This target is a fungal (Basidiomycota) protein, Actin-related protein 2/3 complex subunit 5, and the chain used here may be only one domain of it. It belongs to the Arp2/3 complex, which starts new actin branches on existing filaments.

Target sequence: MDNFRKIDIDQYDEDVISNEELVEPYPKSPEQALSDAKAKPTEVRTLIGRGDIAGALALILTDYPYGPNVVEAKTVTLQSLLEIVNSTKSSDISAAVKAISLDQRDALMKYLYKGLELGGEGEGINCAVLLGWHERLTEVAGTGCIVRAMSDRRTV

The site is mostly helical. One stretch runs from Tyr113 through Leu116 and Glu117 to Glu121. A short loop with Ile125 and Asn126 leads into a second helix carrying Cys127, Ala128, Leu131, Glu135 and Arg136, and a third stretch offers Ile146, Val147 and Met150. It is a mixed surface, with greasy patches bordered by acidic residues and one nearby arginine.

The binder is a minibinder of 85 residues folded as three helices. Helices 1 and 2 face the target, while helix 3 lies behind them.

Starting binder sequence: GSDEEMIKIIRRQITLIYKIIKKFKKGKDNSKEAKKALRRLFKHFVKLFEILKRNDGGEFEEEIKELEEELNKIDKKIKELEKSQ

Predicted starting complex, target first:
């Protein structure tokens, strides 16, 4: 696993990869990815309503869509992530983060950075809430989580 | 290598922090709690920078100096935000 040393351009055509490092494509079709993403919001809301924040996170952070070809699925998934984040009391964040897996913590960090980028450029996203989650996640997972999330080729 | 990747990560974070500072200066999402959280985000990137600085064998000395200057500018800008409440 050598994410930092080489760009592997042999796997993919040049048409979507320009002036950057190799990104990893999602293995499902855009249609299948969107269908999978749209199947989750009702259960997410149910889990939030029960106070099961870790369960809601685990649901959307498992097999999340990534890469340049599944934009609609990524949008739906980000919206579900933001709903969870915005519905969680500050005092509950640490427990939720501790209850999800290491891989899910890294995925959550990627989404937090995506949300911060969008919130810094536009409206409708509360950067203060996202910064609070970032702090709690970093306390639990360490700065290594930041490095892995920022280096991950699976772009959300 | 890994120092080169860490430099890229810190540069991206500098860009992100400048965007958030710009939003806060426009009066959006700039509560006292939000400014504290921005300060804490910045502290994590300073920690990553200190790891880079400690581990570099001199290959990226100029890039590290440039990053340090940018982090100092950001610190001053965050201090300005904290004063304006």
């Amino acid at each position: 696993m050598d994410n930092f040393r080489k760009i592997d351009i042999d796997q993919y055509d040049e048409d979507v990869i320009s002036n950057e490092e190799l990104v990893e494509p999602y293995p499902k079709s855009p249609e299948q990815a969107l269908s999978d993403a749209k199947a989750k919001p009702t259960e997410v809301r149910t889990l939030i309503g029960r106070g099961d924040i870790a369960g809601a996170l685990a649901l959307i952070l498992t097999d999340y869509p990534y890469g340049p070809n599944v934009v609609e699925a990524k949008t739906v998934t980000l919206q579900s992530l933001l709903e969870i984040v915005n519905s969680t009391k500050s005092s509950d964040i640490s427990a939720a983060v501790k209850a999800i897996s290491l891989d899910q913590r890294d995925a959550l960090m990627k989404y937090l950075y995506k949300g911060l980028e969008l919130g810094g450029e536009g409206e409708g996203i509360n950067c203060a809430v996202l910064l609070g989650w970032h702090e709690r996640l970093t306390e639990v997972a360490g700065t290594g989580c930041i490095v892995r999330a920022m280096s991950d080729r699976r772009t959300v | 290598g890994s120092d080169e990747e860490m430099i890229k990560i810190i540069r991206r974070q500098i860009t992100l922090i400048y965007k958030i500072i710009k939003k806060f200066k426009k009066g959006k999402d700039n509560s006292k709690e939000a400014k504290k959280a921005l300060r804490r985000l910045f502290k994590h990137f300073v920690k990553l920078f200190e790891i880079l600085k400690r581990n570099d064998g001199g290959e990226f000395e100029e890039e590290i100096k440039e990053l340090e200057e940018e982090l100092n500018k950001i610190d001053k800008k965050i201090k300005e935000l904290e004063k304006s409440q």

Every structure and binding effect described here was calculated by computer; none was measured. Each variant is compared with the template, the best design so far, and its changes are kept only if it is predicted to improve on that template.

## Isoleucine 9 to valine, lysine 23 to arginine

Both residues sit on binder helix 1. Ile9 rests against the target's Val147 and Met150, while the Lys23 side chain hydrogen-bonds to the backbone of Gly119 and Ile125 and lies against Gly119 and Cys127. What happens if the first becomes slightly smaller and the second keeps its charge on a bulkier group?

The pair is predicted to be tolerated, with no real gain, so the template stays as it is. Val9 keeps Met150 but loses Val147. Arg23 now bonds to the backbone of Leu116 and still covers Gly119 and Cys127. Probably the outcome is flat because both changes preserve the basic character of the side chain, one greasy and one positive.

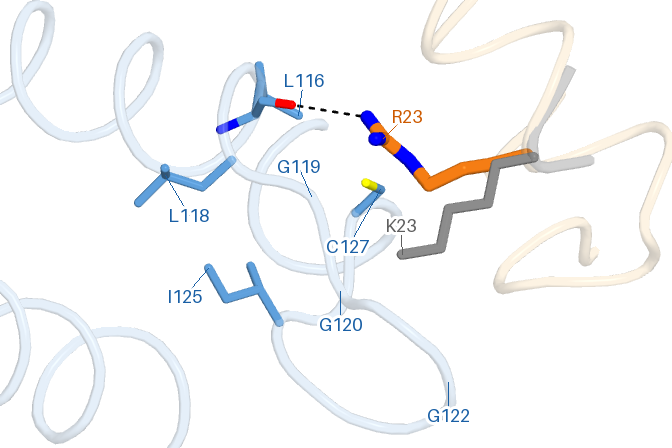
Lysine 23 to arginine, with the old side chain in gray, the new one in orange and target residues including Leu116, Gly119, Ile125 and Cys127 in blue. Each close-up shows one of several predicted models, with close polar atoms joined by dashes; some don't hold up in repeat predictions, and the text doesn't count them.

## Glutamate 5 to glutamine, aspartate 29 to threonine

Glu5, near the start of helix 1, only grazes the target's Ser151. Asp29, in the loop between helices 1 and 2, lightly brushes Ile125, Asn126 and Cys127. Do two such marginal acidic residues matter?

Together, their replacements are predicted to be damaging, and the template is unchanged. The binder shifts on the target, Thr29 has no lasting contact, and Gln13 of the binder loses its hold on Tyr113. Both changes remove a negative charge, which may contribute, but the variant cannot say which one matters more.

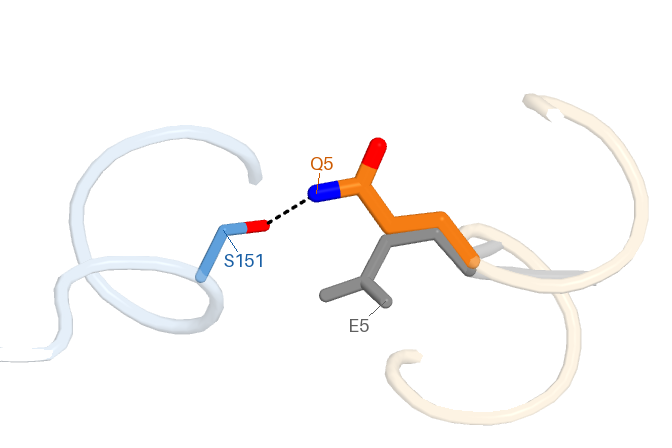
Glutamate 5 to glutamine near the target's Ser151, with the old binder laid onto the new pose.

## Methionine 6 to serine, lysine 28 to arginine

Met6, on helix 1, lies against the target's Val147. Lys28, in the loop after that helix, has no steady partner. Can a small polar residue stand in for methionine while arginine reaches out from the loop?

This combination is predicted to be damaging, so neither change is kept. Ser6 makes no steady contact, and Arg28 comes only marginally close to Glu123. The likeliest reason is the loss of greasy surface beside Val147, although the two changes were not separated.

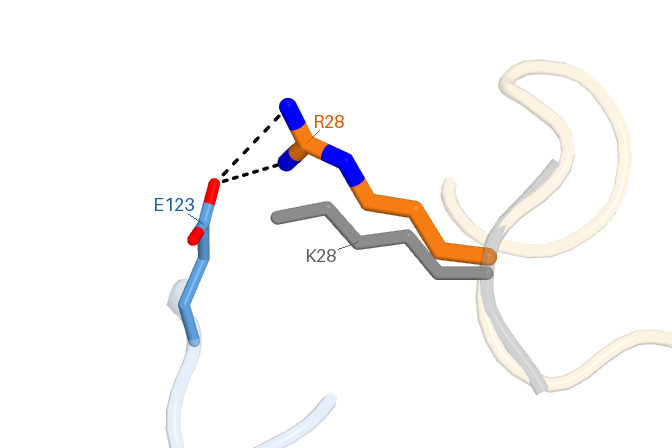
Lysine 28 to arginine near the target's Glu123, with the old binder laid onto the new pose.

## Arginine 12 to lysine, alanine 37 to aspartate

Arg12, on helix 1, lies along the target's Met150 and hydrogen-bonds to its backbone. Ala37, on helix 2, sits against Leu131. Would you give up that hydrogen bond, and place a charge beside a leucine?

The pair is predicted to be highly advantageous, and both changes enter the template. Lys12 still covers Met150 without the hydrogen bond, and Asp37 still touches Leu131. Nearby, the binder's His44 gains a hydrogen bond to Glu135, while Arg40 loses its salt bridge to that same residue. These modest exchanges do not explain so large a gain, and the credit cannot be divided between the two changes.

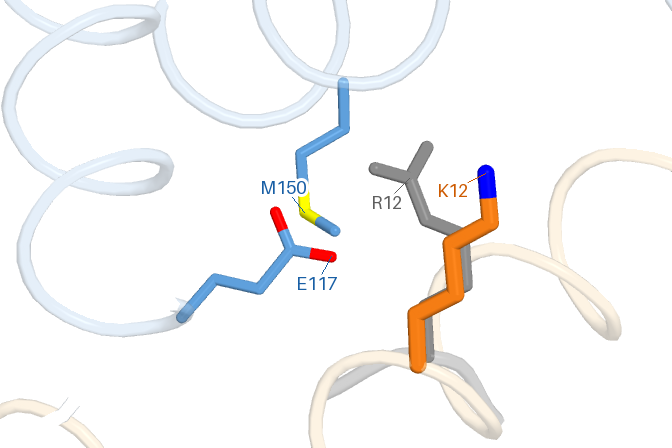
Arginine 12 to lysine beside the target's Glu117 and Met150.

## Alanine 34 to serine

Ala34, near the start of helix 2, fits against the target's Ala128. Serine is barely larger, but it is polar. Is that difference enough to matter?

The change is predicted to be damaging, and alanine stays in the template. Ser34 still touches Ala128, and the model even shows new contacts elsewhere: Glu5 with Ser151, Lys28 in a salt bridge with Glu123, and His44 with Ile146. They do not rescue the variant. A polar group facing a nonpolar alanine is a plausible cause.

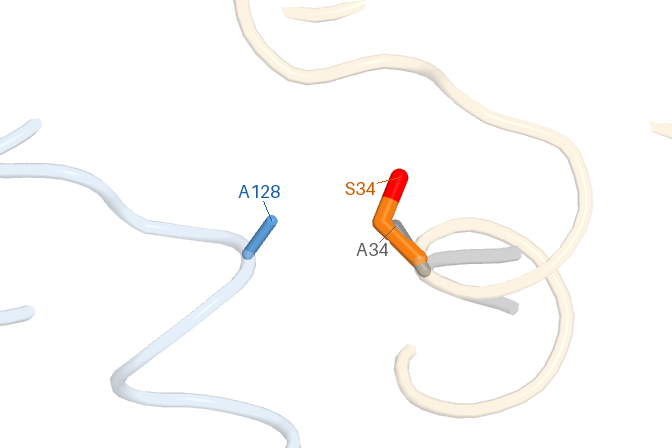
Alanine 34 to serine beside the target's Ala128.

## Alanine 34 to tryptophan

The same position can be tested the other way. Ala34 still meets Ala128, so would a large aromatic side chain cover more of the target?

It is predicted to be severely damaging, and the template again keeps alanine. Trp34 does touch Ala128, and new contacts form from Glu5 to Ser151, Ile20 to Leu116 and Lys23 to Gly120. In exchange, Asp29 loses a hydrogen bond to the backbone of Cys127, His44 loses Thr143 and Leu48 loses Val147. Tryptophan is probably too big for this spot.

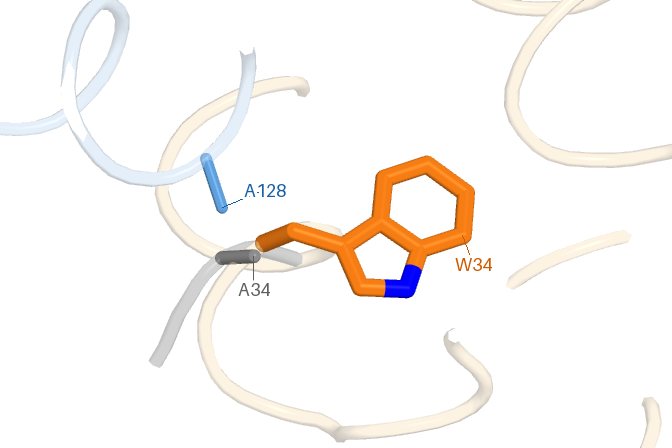
Alanine 34 to tryptophan beside the target's Ala128.

## Aspartate 37 to isoleucine, histidine 44 to serine

Both positions lie on helix 2. Asp37 sits against Leu131, while His44 hydrogen-bonds to Glu135 and touches Thr138 and Thr143. If isoleucine suits a leucine neighbor, can serine cover for the histidine?

The combination is predicted to be severely damaging, and the template is kept. The model no longer finds a reliable placement for the binder, so its new contacts cannot be read. Serine is much smaller than histidine and isoleucine carries no charge; either loss could contribute.

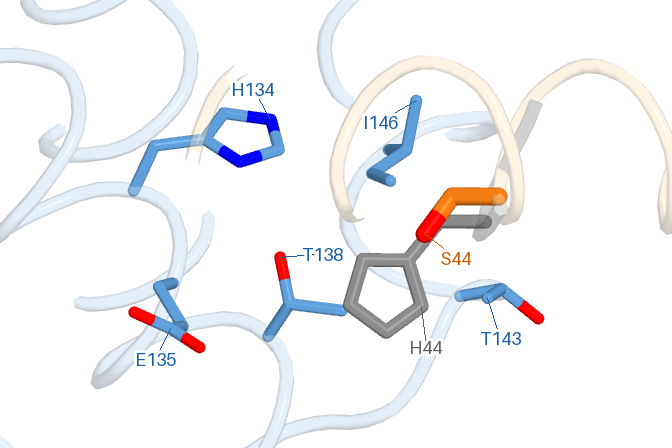
Histidine 44 to serine, with the target's His134, Glu135, Thr138, Thr143 and Ile146.

## Phenylalanine 60 to tyrosine

Phe60 is in the loop between helices 2 and 3 and has no steady contact with the target. Can adding a hydroxyl group there make any difference to binding?

It is predicted to be advantageous, and Tyr60 joins the template. The new residue does not touch the target either. Instead, contacts appear elsewhere: Glu5 with Ser151, and both His44 and Phe45 with Ile146. Any effect must be indirect, and the contacts do not show how it arises.

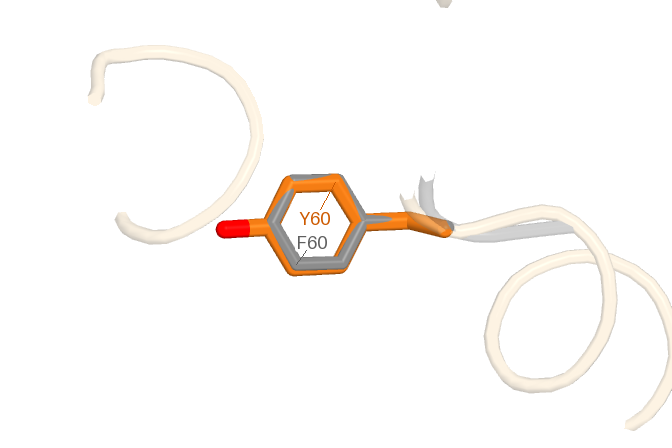
Phenylalanine 60 to tyrosine, with the old binder laid onto the new pose and no target residue close enough to be drawn.

## Histidine 44 to asparagine

His44 now hydrogen-bonds to the target's Glu135 and touches Thr138, Thr143 and Ile146. Asparagine is also polar and can also hydrogen-bond. Is it a fair substitute?

The change is predicted to be damaging, so histidine remains in the template. Asn44 keeps only Thr143; the bond to Glu135 and the contacts with Thr138 and Ile146 are gone. Asparagine is smaller and lacks the aromatic ring, which probably leaves it unable to cover the same area.

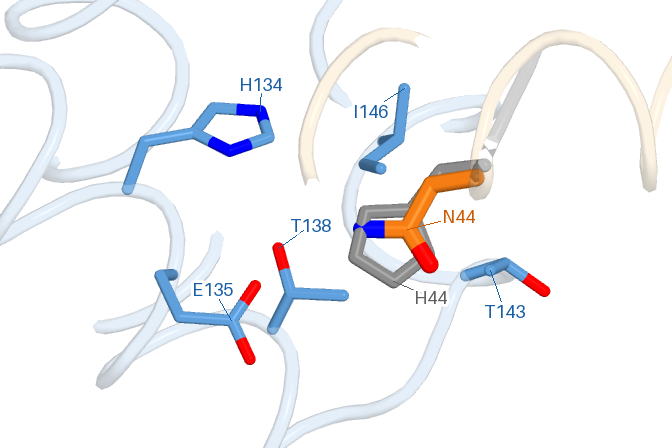
Histidine 44 to asparagine, with the target's His134, Glu135, Thr138, Thr143 and Ile146.

## Lysine 23 to tyrosine, phenylalanine 45 to valine

On helix 1, the Lys23 side chain hydrogen-bonds to the backbone of Gly119 and Ile125. On helix 2, Phe45 lies against Tyr113 and Ile146. What if the aromatic ring leaves one position and another appears across the interface?

The pair is predicted to be advantageous, and both changes are carried forward. Tyr23 bonds to the backbone of Ile125 and Cys127 and covers Cys127, while Val45 has no steady contact. Lys19 gains a salt bridge with Glu117, Ile20 reaches Leu116, and Glu5 now hydrogen-bonds to Ser151. Against that, Met6 loses Val147 and Asp29 loses its bond to the Cys127 backbone. Tyrosine's mix of aromatic surface and hydrogen-bonding ability may help, but the two changes share the credit.

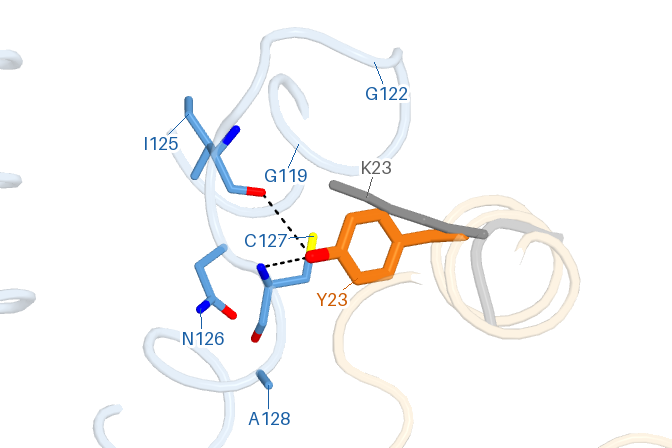
Lysine 23 to tyrosine, with target residues including Gly119, Ile125, Asn126 and Cys127.

## Leucine 38 to glutamine, leucine 48 to phenylalanine

Both leucines are on helix 2. Leu38 makes only slight contact with the target's Leu131, and Leu48 rests on Val147. Can one turn polar while the other grows?

Together they are predicted to be severely damaging, and the template is untouched. The binder's position can no longer be modelled with confidence, so there are no contacts to interpret. Glutamine's polarity and phenylalanine's bulk are both possible causes, and this variant does not separate them.

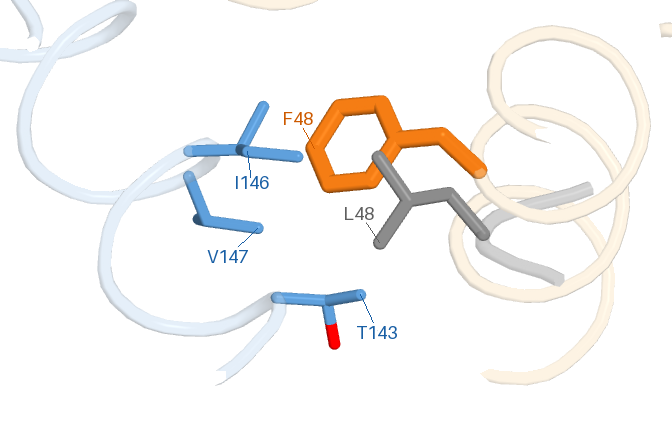
Leucine 48 to phenylalanine near the target's Thr143, Ile146 and Val147, with the variant laid onto the earlier design's pose.

## Arginine 40 to lysine

Arg40, on helix 2, lies against the target's Glu135 but is also close to Arg136, a like charge. Lysine keeps the positive charge. Does the exact group matter?

The change is predicted to be damaging, and arginine stays. Lys40 has the same neighbors, favorable and unfavorable, yet Lys19 on helix 1 loses its salt bridge with Glu117. The contacts at position 40 itself do not explain the drop.

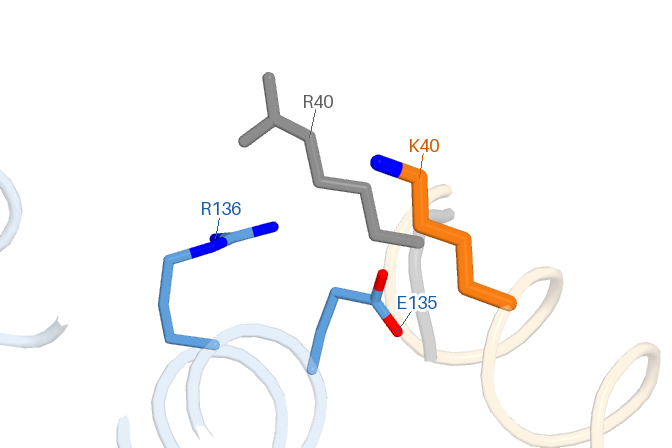
Arginine 40 to lysine beside the target's Glu135 and Arg136.

## Leucine 67 to tryptophan

Leu67 is on helix 3, away from the target. Would a much larger side chain there be felt at the interface?

It is predicted to be tolerated, without improving on the template, so leucine is kept. Trp67 makes no steady target contact. Tyr23 gains Gly119 while Leu48 loses Val147, a small exchange in keeping with a flat result.

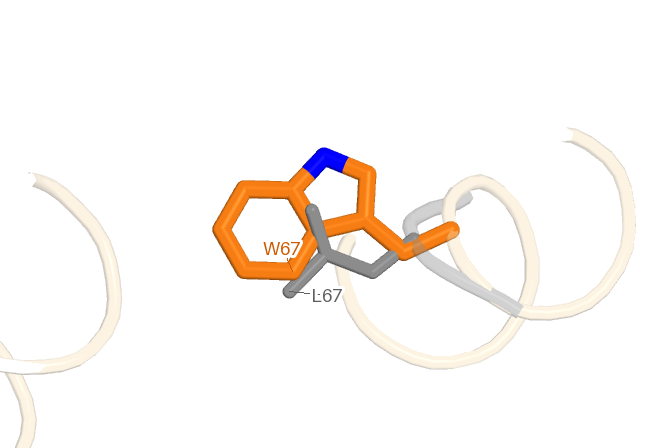
Leucine 67 to tryptophan, with no target residue close enough to be drawn.

## Aspartate 37 to serine, lysine 47 to glutamate

On helix 2, Asp37 sits against Leu131 and Lys47 just reaches Thr143. Can the first lose its charge while the second reverses its own?

This pair is predicted to be damaging, and the template is retained. Ser37 keeps Leu131 and even gains a hydrogen bond to Glu135, and Glu47 stays at the edge of Thr143. On helix 1, however, Lys19 loses its salt bridges with both Glu117 and Glu121, and Ile20 loses Leu116. The altered charges may be responsible, but neither change can be singled out.

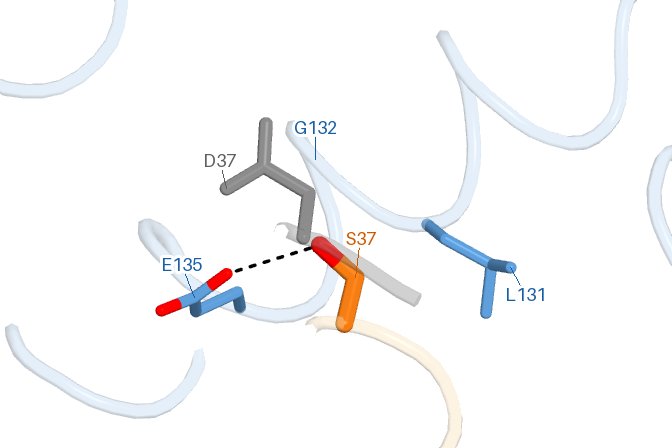
Aspartate 37 to serine beside the target's Leu131, Gly132 and Glu135.

## Lysine 47 to arginine, leucine 48 to glutamine

Lys47 just reaches the target's Thr143, and its neighbor Leu48 lies on Val147. If the charge is kept at 47, can position 48 become polar?

The pair is predicted to be tolerated, with nothing gained overall, so the template stands. Arg47 behaves like the lysine, and Gln48 keeps only a light touch on Ile146 and Val147. Met6 regains Val147 and Tyr23 adds Gly119, while Glu5 loses its bond to Ser151 and Gln13 its contact with Tyr113. These gains and losses may roughly offset each other.

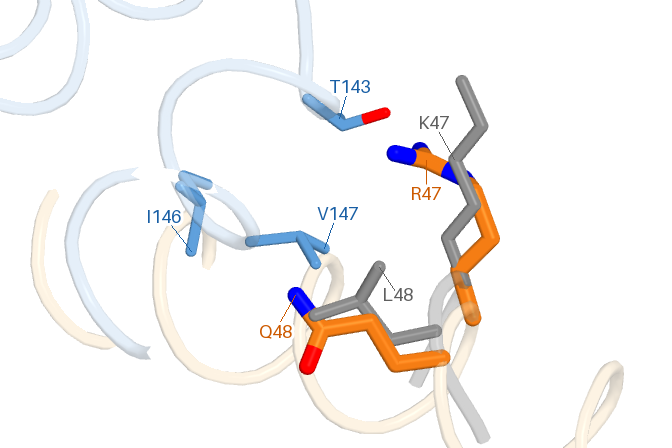
Leucine 48 to glutamine and lysine 47 to arginine, near the target's Thr143, Ile146 and Val147.

## The best design

The best design overall is the template that has stood since tyrosine 23 and valine 45 came in. It differs from the start by Lys12, Tyr23, Asp37, Val45 and Tyr60. Its predicted binding is far better than the starting design's, and its pose is modelled with confidence.

Final binder sequence: GSDEEMIKIIRKQITLIYKIIKYFKKGKDNSKEAKKDLRRLFKHVVKLFEILKRNDGGEYEEEIKELEEELNKIDKKIKELEKSQ

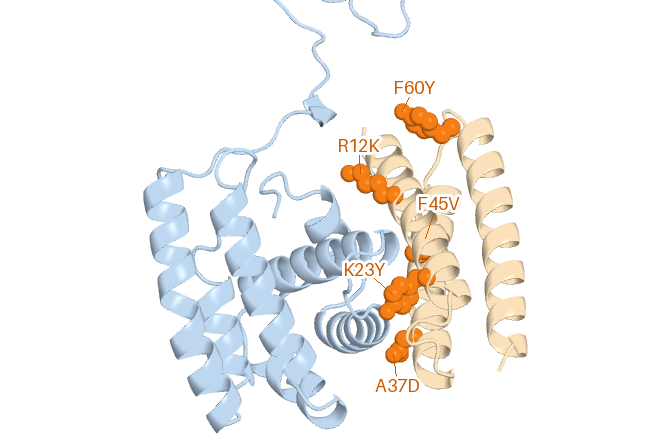
The whole final complex, with the target in pale blue, the binder in pale orange and the side chains that differ from the start as orange spheres.

## What this target wants from a binder

The predictions favor two helices that match greasy surface to greasy surface and place polar or charged groups at the edges. On helix 1, Ile9 and Lys12 cover Met150, Leu16 and Ile20 meet Leu116, and Lys19 pairs with the acidic Glu117 and Glu121. Position 23 wants a side chain that can bond to the exposed backbone around Ile125. Lysine and arginine perform alike there, and tyrosine appears in the better design, though it arrived together with Val45.

On helix 2, the clearest lesson is at position 34: keep it small and nonpolar against Ala128, since serine is predicted to hurt and tryptophan to hurt far more. Position 44 favors histidine, which reaches Glu135 and the surface around it; asparagine alone falls short. Position 40 favors arginine over lysine, even with Arg136 nearby. Aspartate at 37 belongs to the largest gain, and no replacement tried there does better, but each was tested alongside another change. Leu48 seems less critical, as glutamine is tolerated there in combination.

What to avoid is bulk against Ala128, a shrunken side chain in place of His44 and, more tentatively, the loss of acidic residues at 5 and 29 or of methionine at 6. Residues away from the interface deserve attention too: tyrosine 60 is predicted to help without touching the target, for reasons the contacts leave open.